Designing a nanobody against a Sphingomonas DUF6894 family protein

Target, a DUF6894 family protein from Sphingomonas (possibly one domain of it): MERPPADVFFDAMPRFYIHLENGEGVLEDEVGRDCADEQAARKEAVCAGADIIADELKGGFSSVTVTLVIEDQDHVRLMQVPMTASIT

Starting nanobody and first template, numbered sequentially along the chain: EVQLVESGGGLVQAGGSLRLSCAASGFTLDFYRMTWYRQAPGKEREWVAAISLLGILLYADSVKGRFTISRDNSKNTVYLQMNSLKPEDTAVYYCNVRKYVGFGGYDEYWGQGTQVTVSS

Folding the sequences together gives this model.
């Protein structure tokens, strides 16, 4: 029963939604992704936020703040991940 | 049929003003960085002014105090007000939009450009 757990466990991984807030509104994640748990979902959110921040810094801006919002499959808000970078 | 369309270019005397528009169609301007670039004949394209994801404005030193970038998201349009124009501002002006679509992804759009010619 251990070799193909996906066949035994009908989709065991929970789905999370990771939204982006920029102070003006929320870019909603309509697709979501399956993560093992909330800590894995938080890691995914940090990665997404880092990519956005990097793009803005490469675009010439010296300060970027974004907030990632994590919801479970029922769209219950679990946590917020504020991320800030600056170049001085 | 997704596109950005620049307009408002033309011929103007030095010291004059023009207002460029960049209108999006087929997509909504939200969660984006917008940049005005320009390219004169025989020169590399250079950035001119930008609006960040947070709505922060940035200007090249050569245009500070003369150009103003603004936006009207209800009209899906970004503007560049160009005052006190100089012959060195003569170029094709392009708008570029990078729209963030989640999970570190973006869509990038370019307009076709609008000619600005400043005569002395």
């Amino acid at each position: 029963m251990e070799r193909p757990p996906a066949d035994v466990f009908f989709d065991a991984m929970p789905r999370f939604y990771i939204h982006l807030e920029n102070g003006e509104g929320v870019l909603e994640d309509e697709v979501g992704r399956d993560c093992a748990d909330e800590q894995a979902a938080r890691k995914e959110a940090v990665c997404a936020g880092a990519d956005i921040i990097a793009d803005e810094l490469k675009g010439g801006f010296s300060s970027v703040t974004v907030t990632l919002v994590i919801e479970d499959q029922d769209h219950v808000r679990l946590m917020q991940v504020p991320m800030t970078a600056s170049i001085t | 049929e997704v596109q950005l369309v620049e307009s408002g270019g033309g011929l103007v005397q030095a010291g004059g003003s023009l207002r460029l528009s960049c209108a999006a169609s087929g997509f909504t301007l939200d969660f984006y960085r917008m940049t005005w670039y320009r390219q004169a004949p025989g020169k590399e394209r250079e950035w001119v002014a930008a609006i960040s994801l947070l709505g922060i404005l940035l200007y090249a030193d050569s245009v500070k105090g003369r150009f103003t970038i603004s936006r009207d998201n209800s009209k899906n349009t970004v503007y560049l007000q160009m005052n006190s124009l100089k012959p060195e501002d003569t170029a094709v002006y392009y708008c570029n939009v990078r729209k963030y679509v989640g999970f570190g992804g973006y869509d990038e759009y370019w307009g076709q450009g609008t000619q600005v010619t400043v005569s002395s």

All structures and binding effects described here are inferred by computation, and none has been measured.

1. What happens when the nanobody receives L54K in CDR2 and Y100R in CDR3? The pair is predicted to be strongly deleterious, and no reliable complex emerges. In the template, L54 rests against target N22 and T65, while Y100 lies against target I52 and hydrogen-bonds to D55 and E56. Arginine might seem to suit those acids, but it cannot reproduce a ring's shape. Either substitution could be responsible.

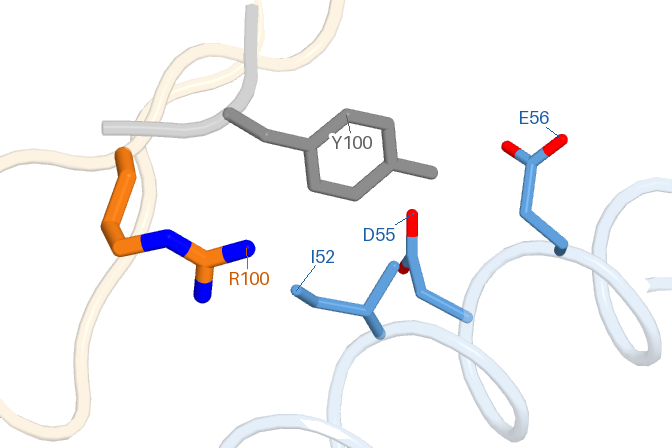
Y100R is overlaid on the template's pose near target I52, D55 and E56, with the old side chain gray, the new one orange and target residues blue. Here and below, any dashes link polar atoms that lie close in one sampled model; a bond that most other predictions lack is treated as absent in the text.

2. How does the template respond to S52F in CDR2 with V101I in CDR3? It is predicted to bind worse. Position 52 leaves target F61 for E56, while position 101 remains peripheral. The nanobody shifts, and its F31 loses target N22 and G25. The new ring may be too bulky for the space serine occupies.

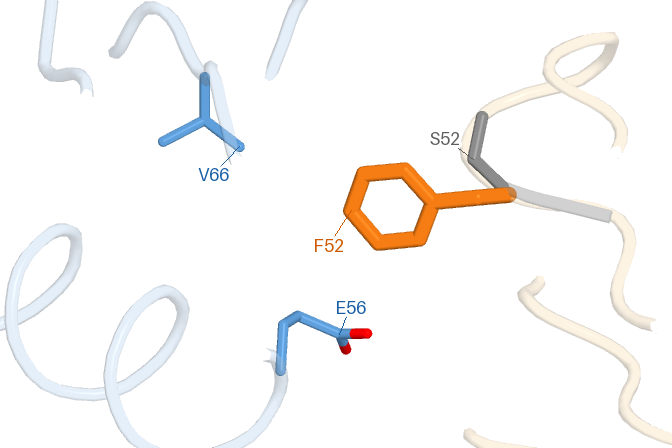
S52F is shown near target E56 and V66, with the old binder overlaid on the new pose.

3. What do I51V and I56S, both in CDR2, do? They are predicted to be beneficial, and this variant becomes the template. Position 51 still only grazes target F61, serine at 56 keeps isoleucine's contact with that ring, and binder L54 gains target V66. Smaller side chains may let the loop settle more closely, though the contacts explain little.

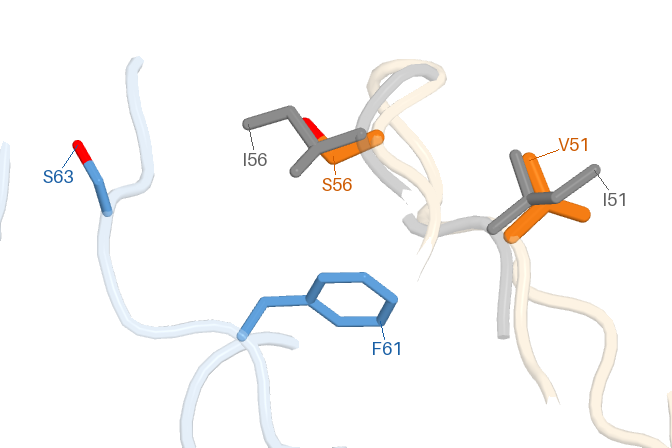
I56S and I51V are shown with target F61 and S63.

4. What follows from S52I in CDR2 and F103Q in CDR3? The variant is predicted to bind much worse, with no dependable placement. In the template, S52 sits against target F61, and F103 covers target D29, G32 and R33. A branched side chain may crowd the first site, and glutamine offers the second no broad, flat face.

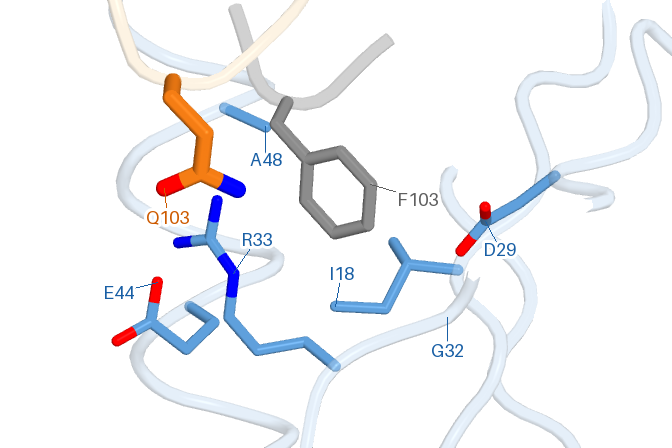
F103Q is overlaid on the template's pose near target I18, D29, G32, R33, E44 and A48.

5. How do the CDR3 substitutions R98H and Y106F fare? They are predicted to be beneficial and are carried forward. Position 98 exchanges a salt bridge to target D55 for a hydrogen bond, and the ring at 106 still touches D55 without its hydroxyl. Binder Y100 gains a hydrogen bond to D55, while framework R71 loses its salt bridge to target E24. A better fit around D55 may outweigh the lost charge pairs.

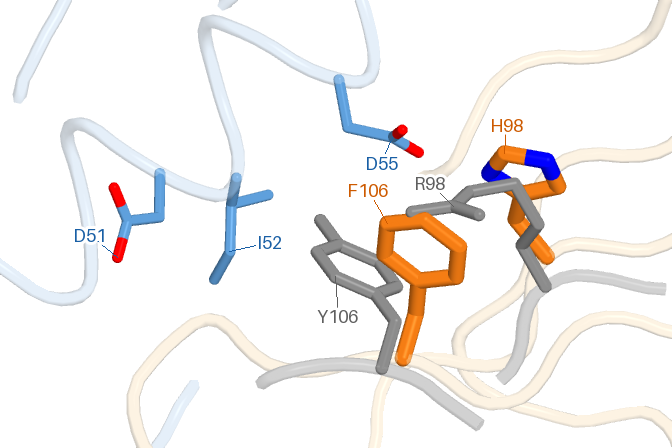
Y106F and R98H are shown with target D51, I52 and D55.

6. What is the effect of L53V in CDR2 with F103T in CDR3? It is predicted to be strongly deleterious. L53 lies against target E56 and hydrogen-bonds to it through the backbone, whereas valine meets target L20 instead. Threonine makes no lasting contact where F103 covers target I18, D29, G32 and R33. The nanobody moves and its F31 loses target N22, G25 and V26, suggesting that one or both larger residues hold it in register.

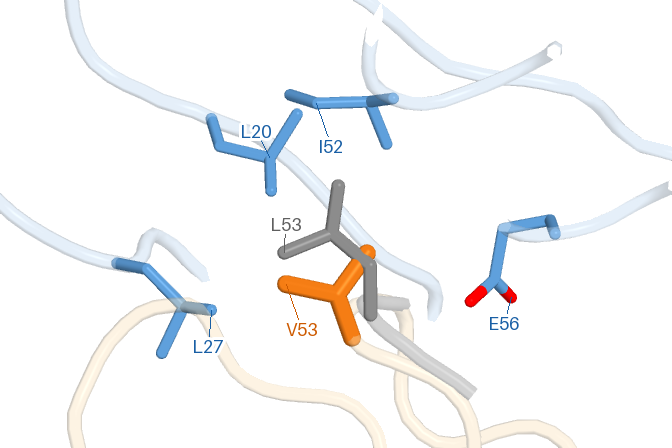
L53V is shown near target L20, L27, I52 and E56, with the old binder overlaid on the new pose.

7. How does CDR2 take A50V and L58Q? The variant is predicted to bind much worse. Both positions still touch target F61, but position 58 loses target G60 and binder F31 loses target N22 and G25. Valine's extra bulk may displace the F61 ring, or polar glutamine may suit it less than leucine does.

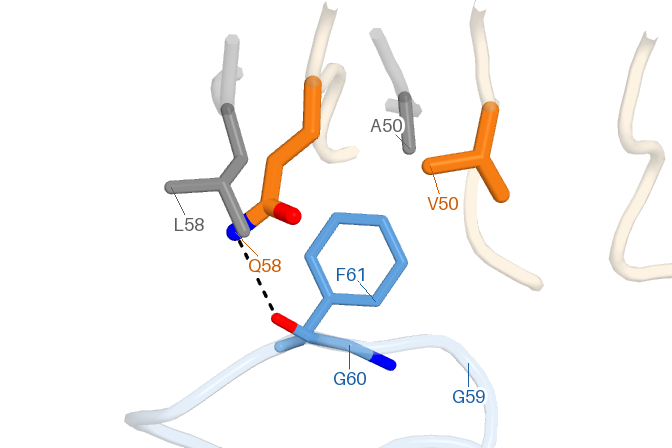
L58Q and A50V are shown with target G59, G60 and F61.

8. What comes of Y100F and F103R in CDR3? Together they are predicted to be strongly deleterious. Phenylalanine at 100 keeps its contacts with target I52, D55 and E56, but has no hydroxyl to hydrogen-bond to the acids. Arginine at 103 bonds to the backbone of target G32, yet loses target I18 and brings positive charge close to the target's own R33. Both the lost bonds and the repulsion plausibly contribute.

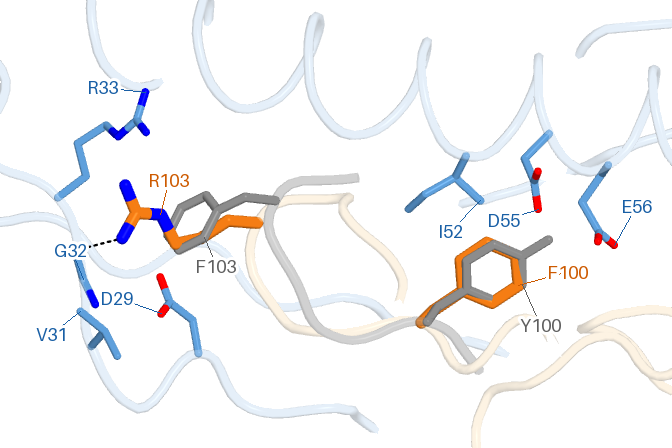
F103R and Y100F are shown with target D29, V31, G32, R33, I52, D55 and E56.

9. What if R33V in CDR1 accompanies Y100R in CDR3? The nanobody is predicted to bind much worse. Binder R33 forms salt bridges with target D55 and E56, bonds to the D55 backbone and touches target G59 and F61. Valine keeps only nonbonding contact with E56 and F61. R100 supplies a salt bridge to D55 but loses E56, so positive charge from this position apparently does not replace the original network.

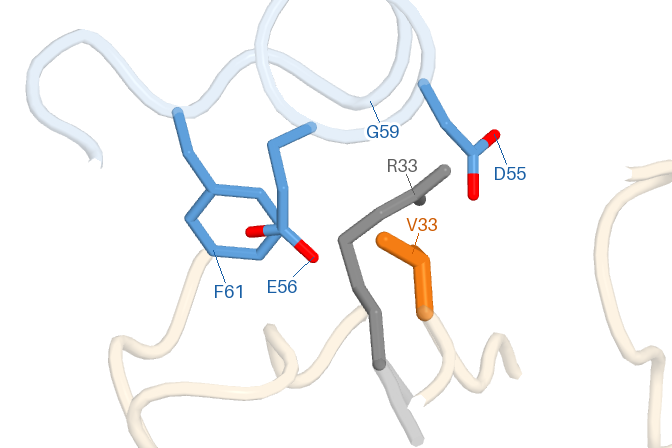
R33V is shown with target D55, E56, G59 and F61.

10. How do F31L in CDR1 and S56Y in CDR2 compare with the template? They are predicted to be strongly deleterious. Binder F31 spans target L20, N22, G25, V26 and L27, while leucine reaches only L20 and L27. Tyrosine at 56 touches target F61 just as serine does, and binder Y100 loses target D55. The strand surface probably favors an aromatic ring's breadth, although S56Y may share the blame.

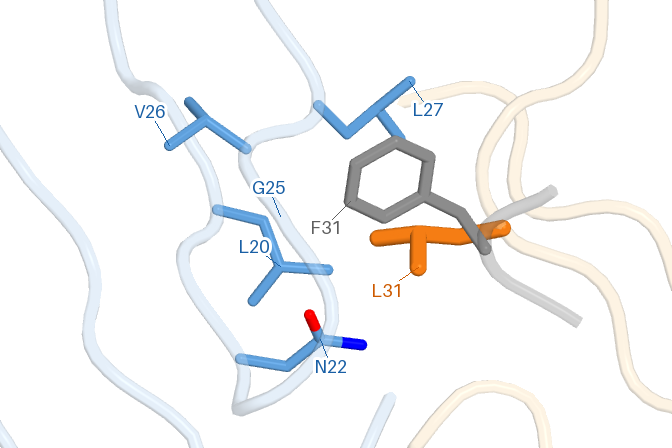
F31L is shown with target L20, N22, G25, V26 and L27.

11. What results from R33F in CDR1, L58V in CDR2 and G104P in CDR3? The combination is predicted to be strongly deleterious, leaving the binding mode uncertain. Phenylalanine cannot form arginine's salt bridges with target D55 and E56, and valine has less reach than leucine toward target G60 and F61. Proline also restricts the backbone where glycine skims target A48, D51 and I52.

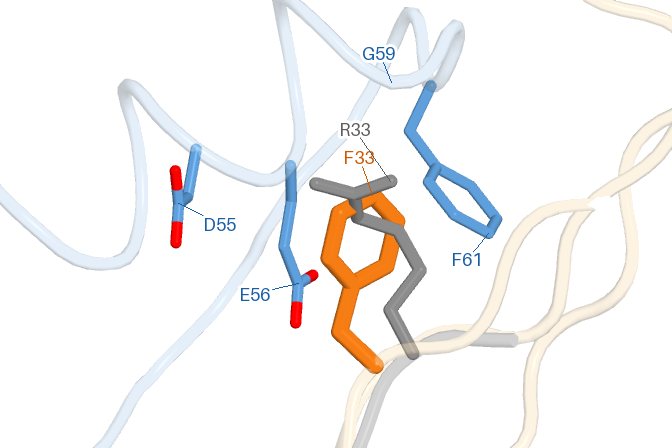
R33F is shown with target D55, E56, G59 and F61.

12. What about R33Y in CDR1 with G102R in CDR3? This variant is predicted to bind much worse and finds no convincing position. Tyrosine can donate a hydrogen bond but lacks the charge to pair with target D55 and E56. G102 only brushes target L27, though its flexibility could matter to the loop.

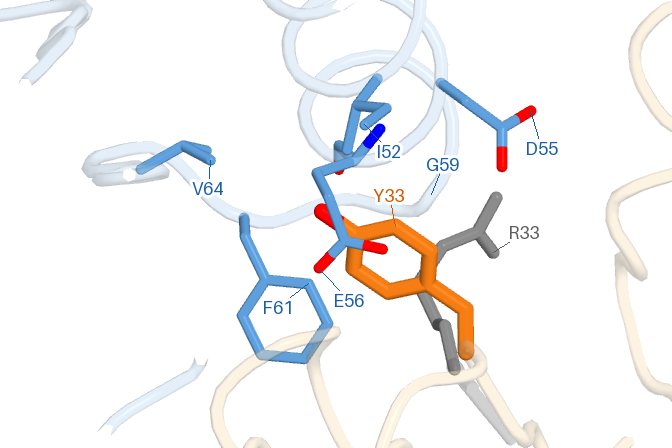
R33Y is overlaid on the template's pose near target I52, D55, E56, G59, F61 and V64.

13. How do L54V in CDR2 and Y100F and G104P in CDR3 perform? They are predicted to be strongly deleterious. Position 54 loosens its contact with target T65, and proline loses glycine's light touch on the target helix. Without its hydroxyl, the ring at 100 leaves target D55 and E56 and lies among target L20, L27 and I52. That greasier setting suits phenylalanine but apparently does not compensate.

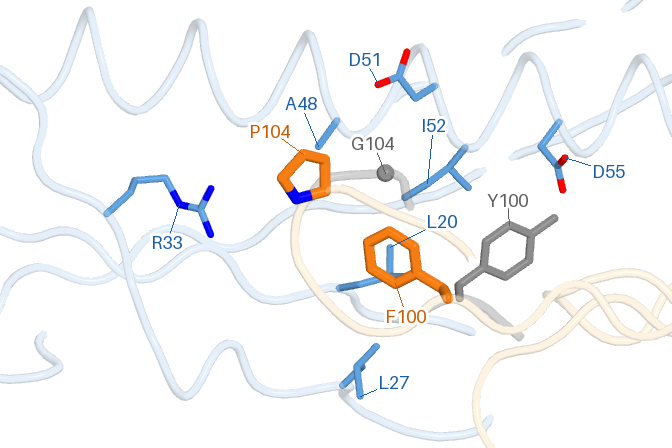
Y100F and G104P are shown with target L20, L27, R33, A48, D51, I52 and D55.

14. What do Y100S and G104D do to CDR3? The variant is predicted to bind much worse, and its placement is unreliable. Serine retains a hydroxyl but probably lacks the reach to cover target I52 and bond to D55 and E56. Aspartate at 104 would put negative charge near target D51.

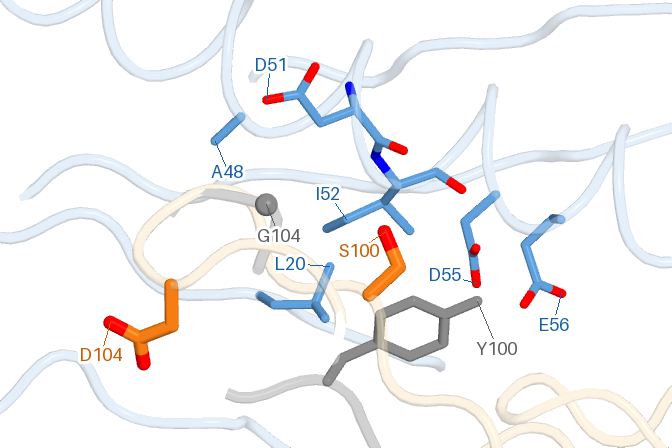
Y100S and G104D are overlaid on the template's pose near target L20, A48, D51, I52, D55 and E56.

15. How does S52T in CDR2 fare alongside F103E in CDR3? The pair is predicted to be strongly deleterious, with no trustworthy complex. Threonine adds a methyl group beside target F61. Glutamate could in principle pair with target R33, but it removes the ring and approaches acidic target D29. Neither effect is isolated.

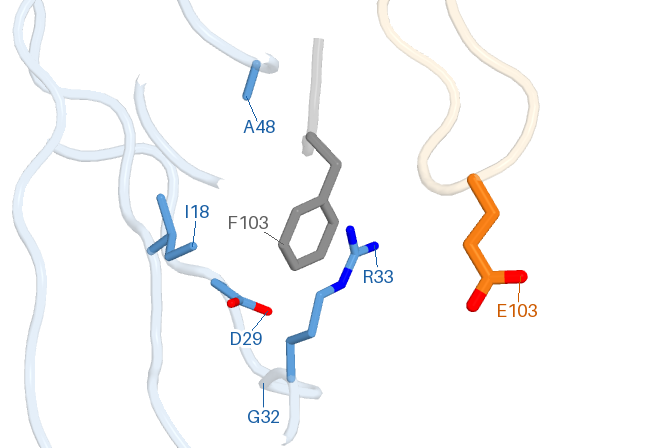
F103E is overlaid on the template's pose near target I18, D29, G32, R33 and A48.

16. What happens with D30S in CDR1, L54T in CDR2 and H98R in CDR3? The variant is predicted to bind better and becomes the template. D30 has no lasting contact, whereas S30 touches target E24 and hydrogen-bonds to target N22 through its backbone. Binder L53 also bonds to N22, and framework N73 to E24, so removing a negative charge may ease the approach to this acidic loop. R98 restores the salt bridge to target D55, while T54 only grazes target T65 and binder Y100 loses its D55 bond and gains target A48. No single substitution can take the credit.

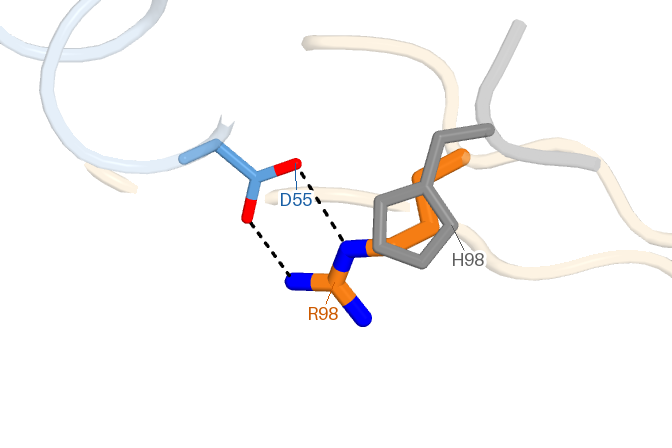
H98R is shown with target D55.

17. What is the effect of F31Y in CDR1, L57D in CDR2 and R98S in CDR3? It is predicted to be strongly deleterious, and no credible arrangement is found. Tyrosine adds a hydroxyl where F31 meets target N22, G25, V26 and L27, and aspartate adds charge where L57 skims target F61. Serine gives up the salt bridge and is probably too short to engage target D55 as both arginine and histidine do.

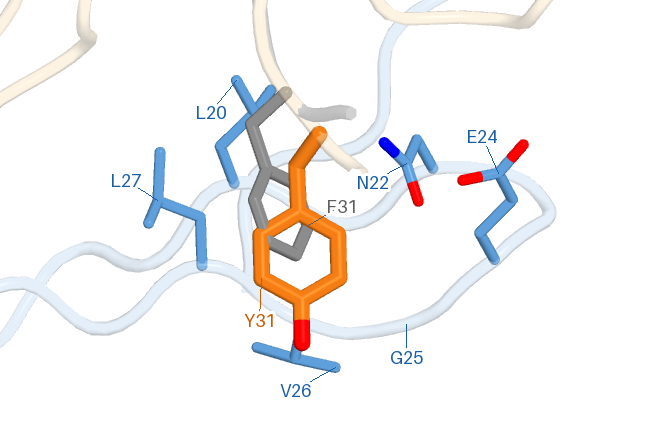
F31Y is shown with target L20, N22, E24, G25, V26 and L27.

The best design is the template from step 16, which is predicted to bind much better than the start and has a confidently modelled interface. It carries D30S, I51V, L54T, I56S and Y106F, with position 98 back to arginine.

Final nanobody: EVQLVESGGGLVQAGGSLRLSCAASGFTLSFYRMTWYRQAPGKEREWVAAVSLTGSLLYADSVKGRFTISRDNSKNTVYLQMNSLKPEDTAVYYCNVRKYVGFGGFDEYWGQGTQVTVSS

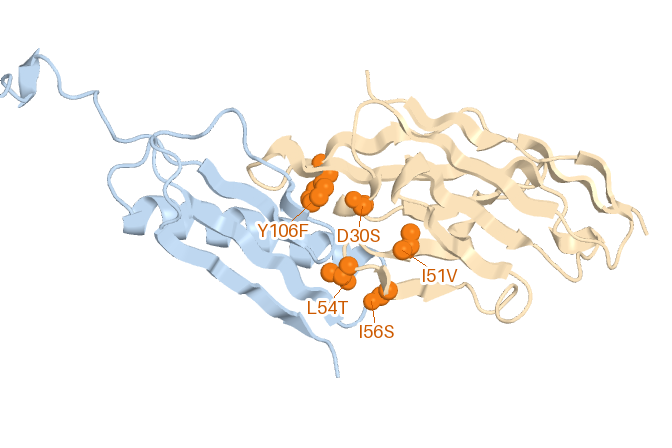
The final complex shows the target in pale blue, the binder in pale orange and side chains that differ from the start as orange spheres.

The predictions favor a binder that meets the target's acidic helix with both charge and rings. Binder R33 pairs with target D55 and E56, and R98 pairs with D55, where histidine also serves. Binder Y100 covers target A48 and I52 and, in the final model, hydrogen-bonds to D51, as does the backbone of binder G104. Binder F106 lies against D51 and D55.

On the target's N22 to L27 stretch, the predictions favor phenylalanine at binder position 31, uncharged serine at 30 and leucine at 53, whose backbone bonds to N22. Around target F61, they favor small binder residues at 50, 52 and 56, with leucine at 58.

They disfavor enlarging binder S52, replacing R33, F31 or Y100, and putting proline or aspartate at 104. Every variant replacing binder F103 also fares poorly, although that ring is not among the final model's main contacts. Because the substitutions always come in groups, these preferences are inferences, firmest where several variants agree.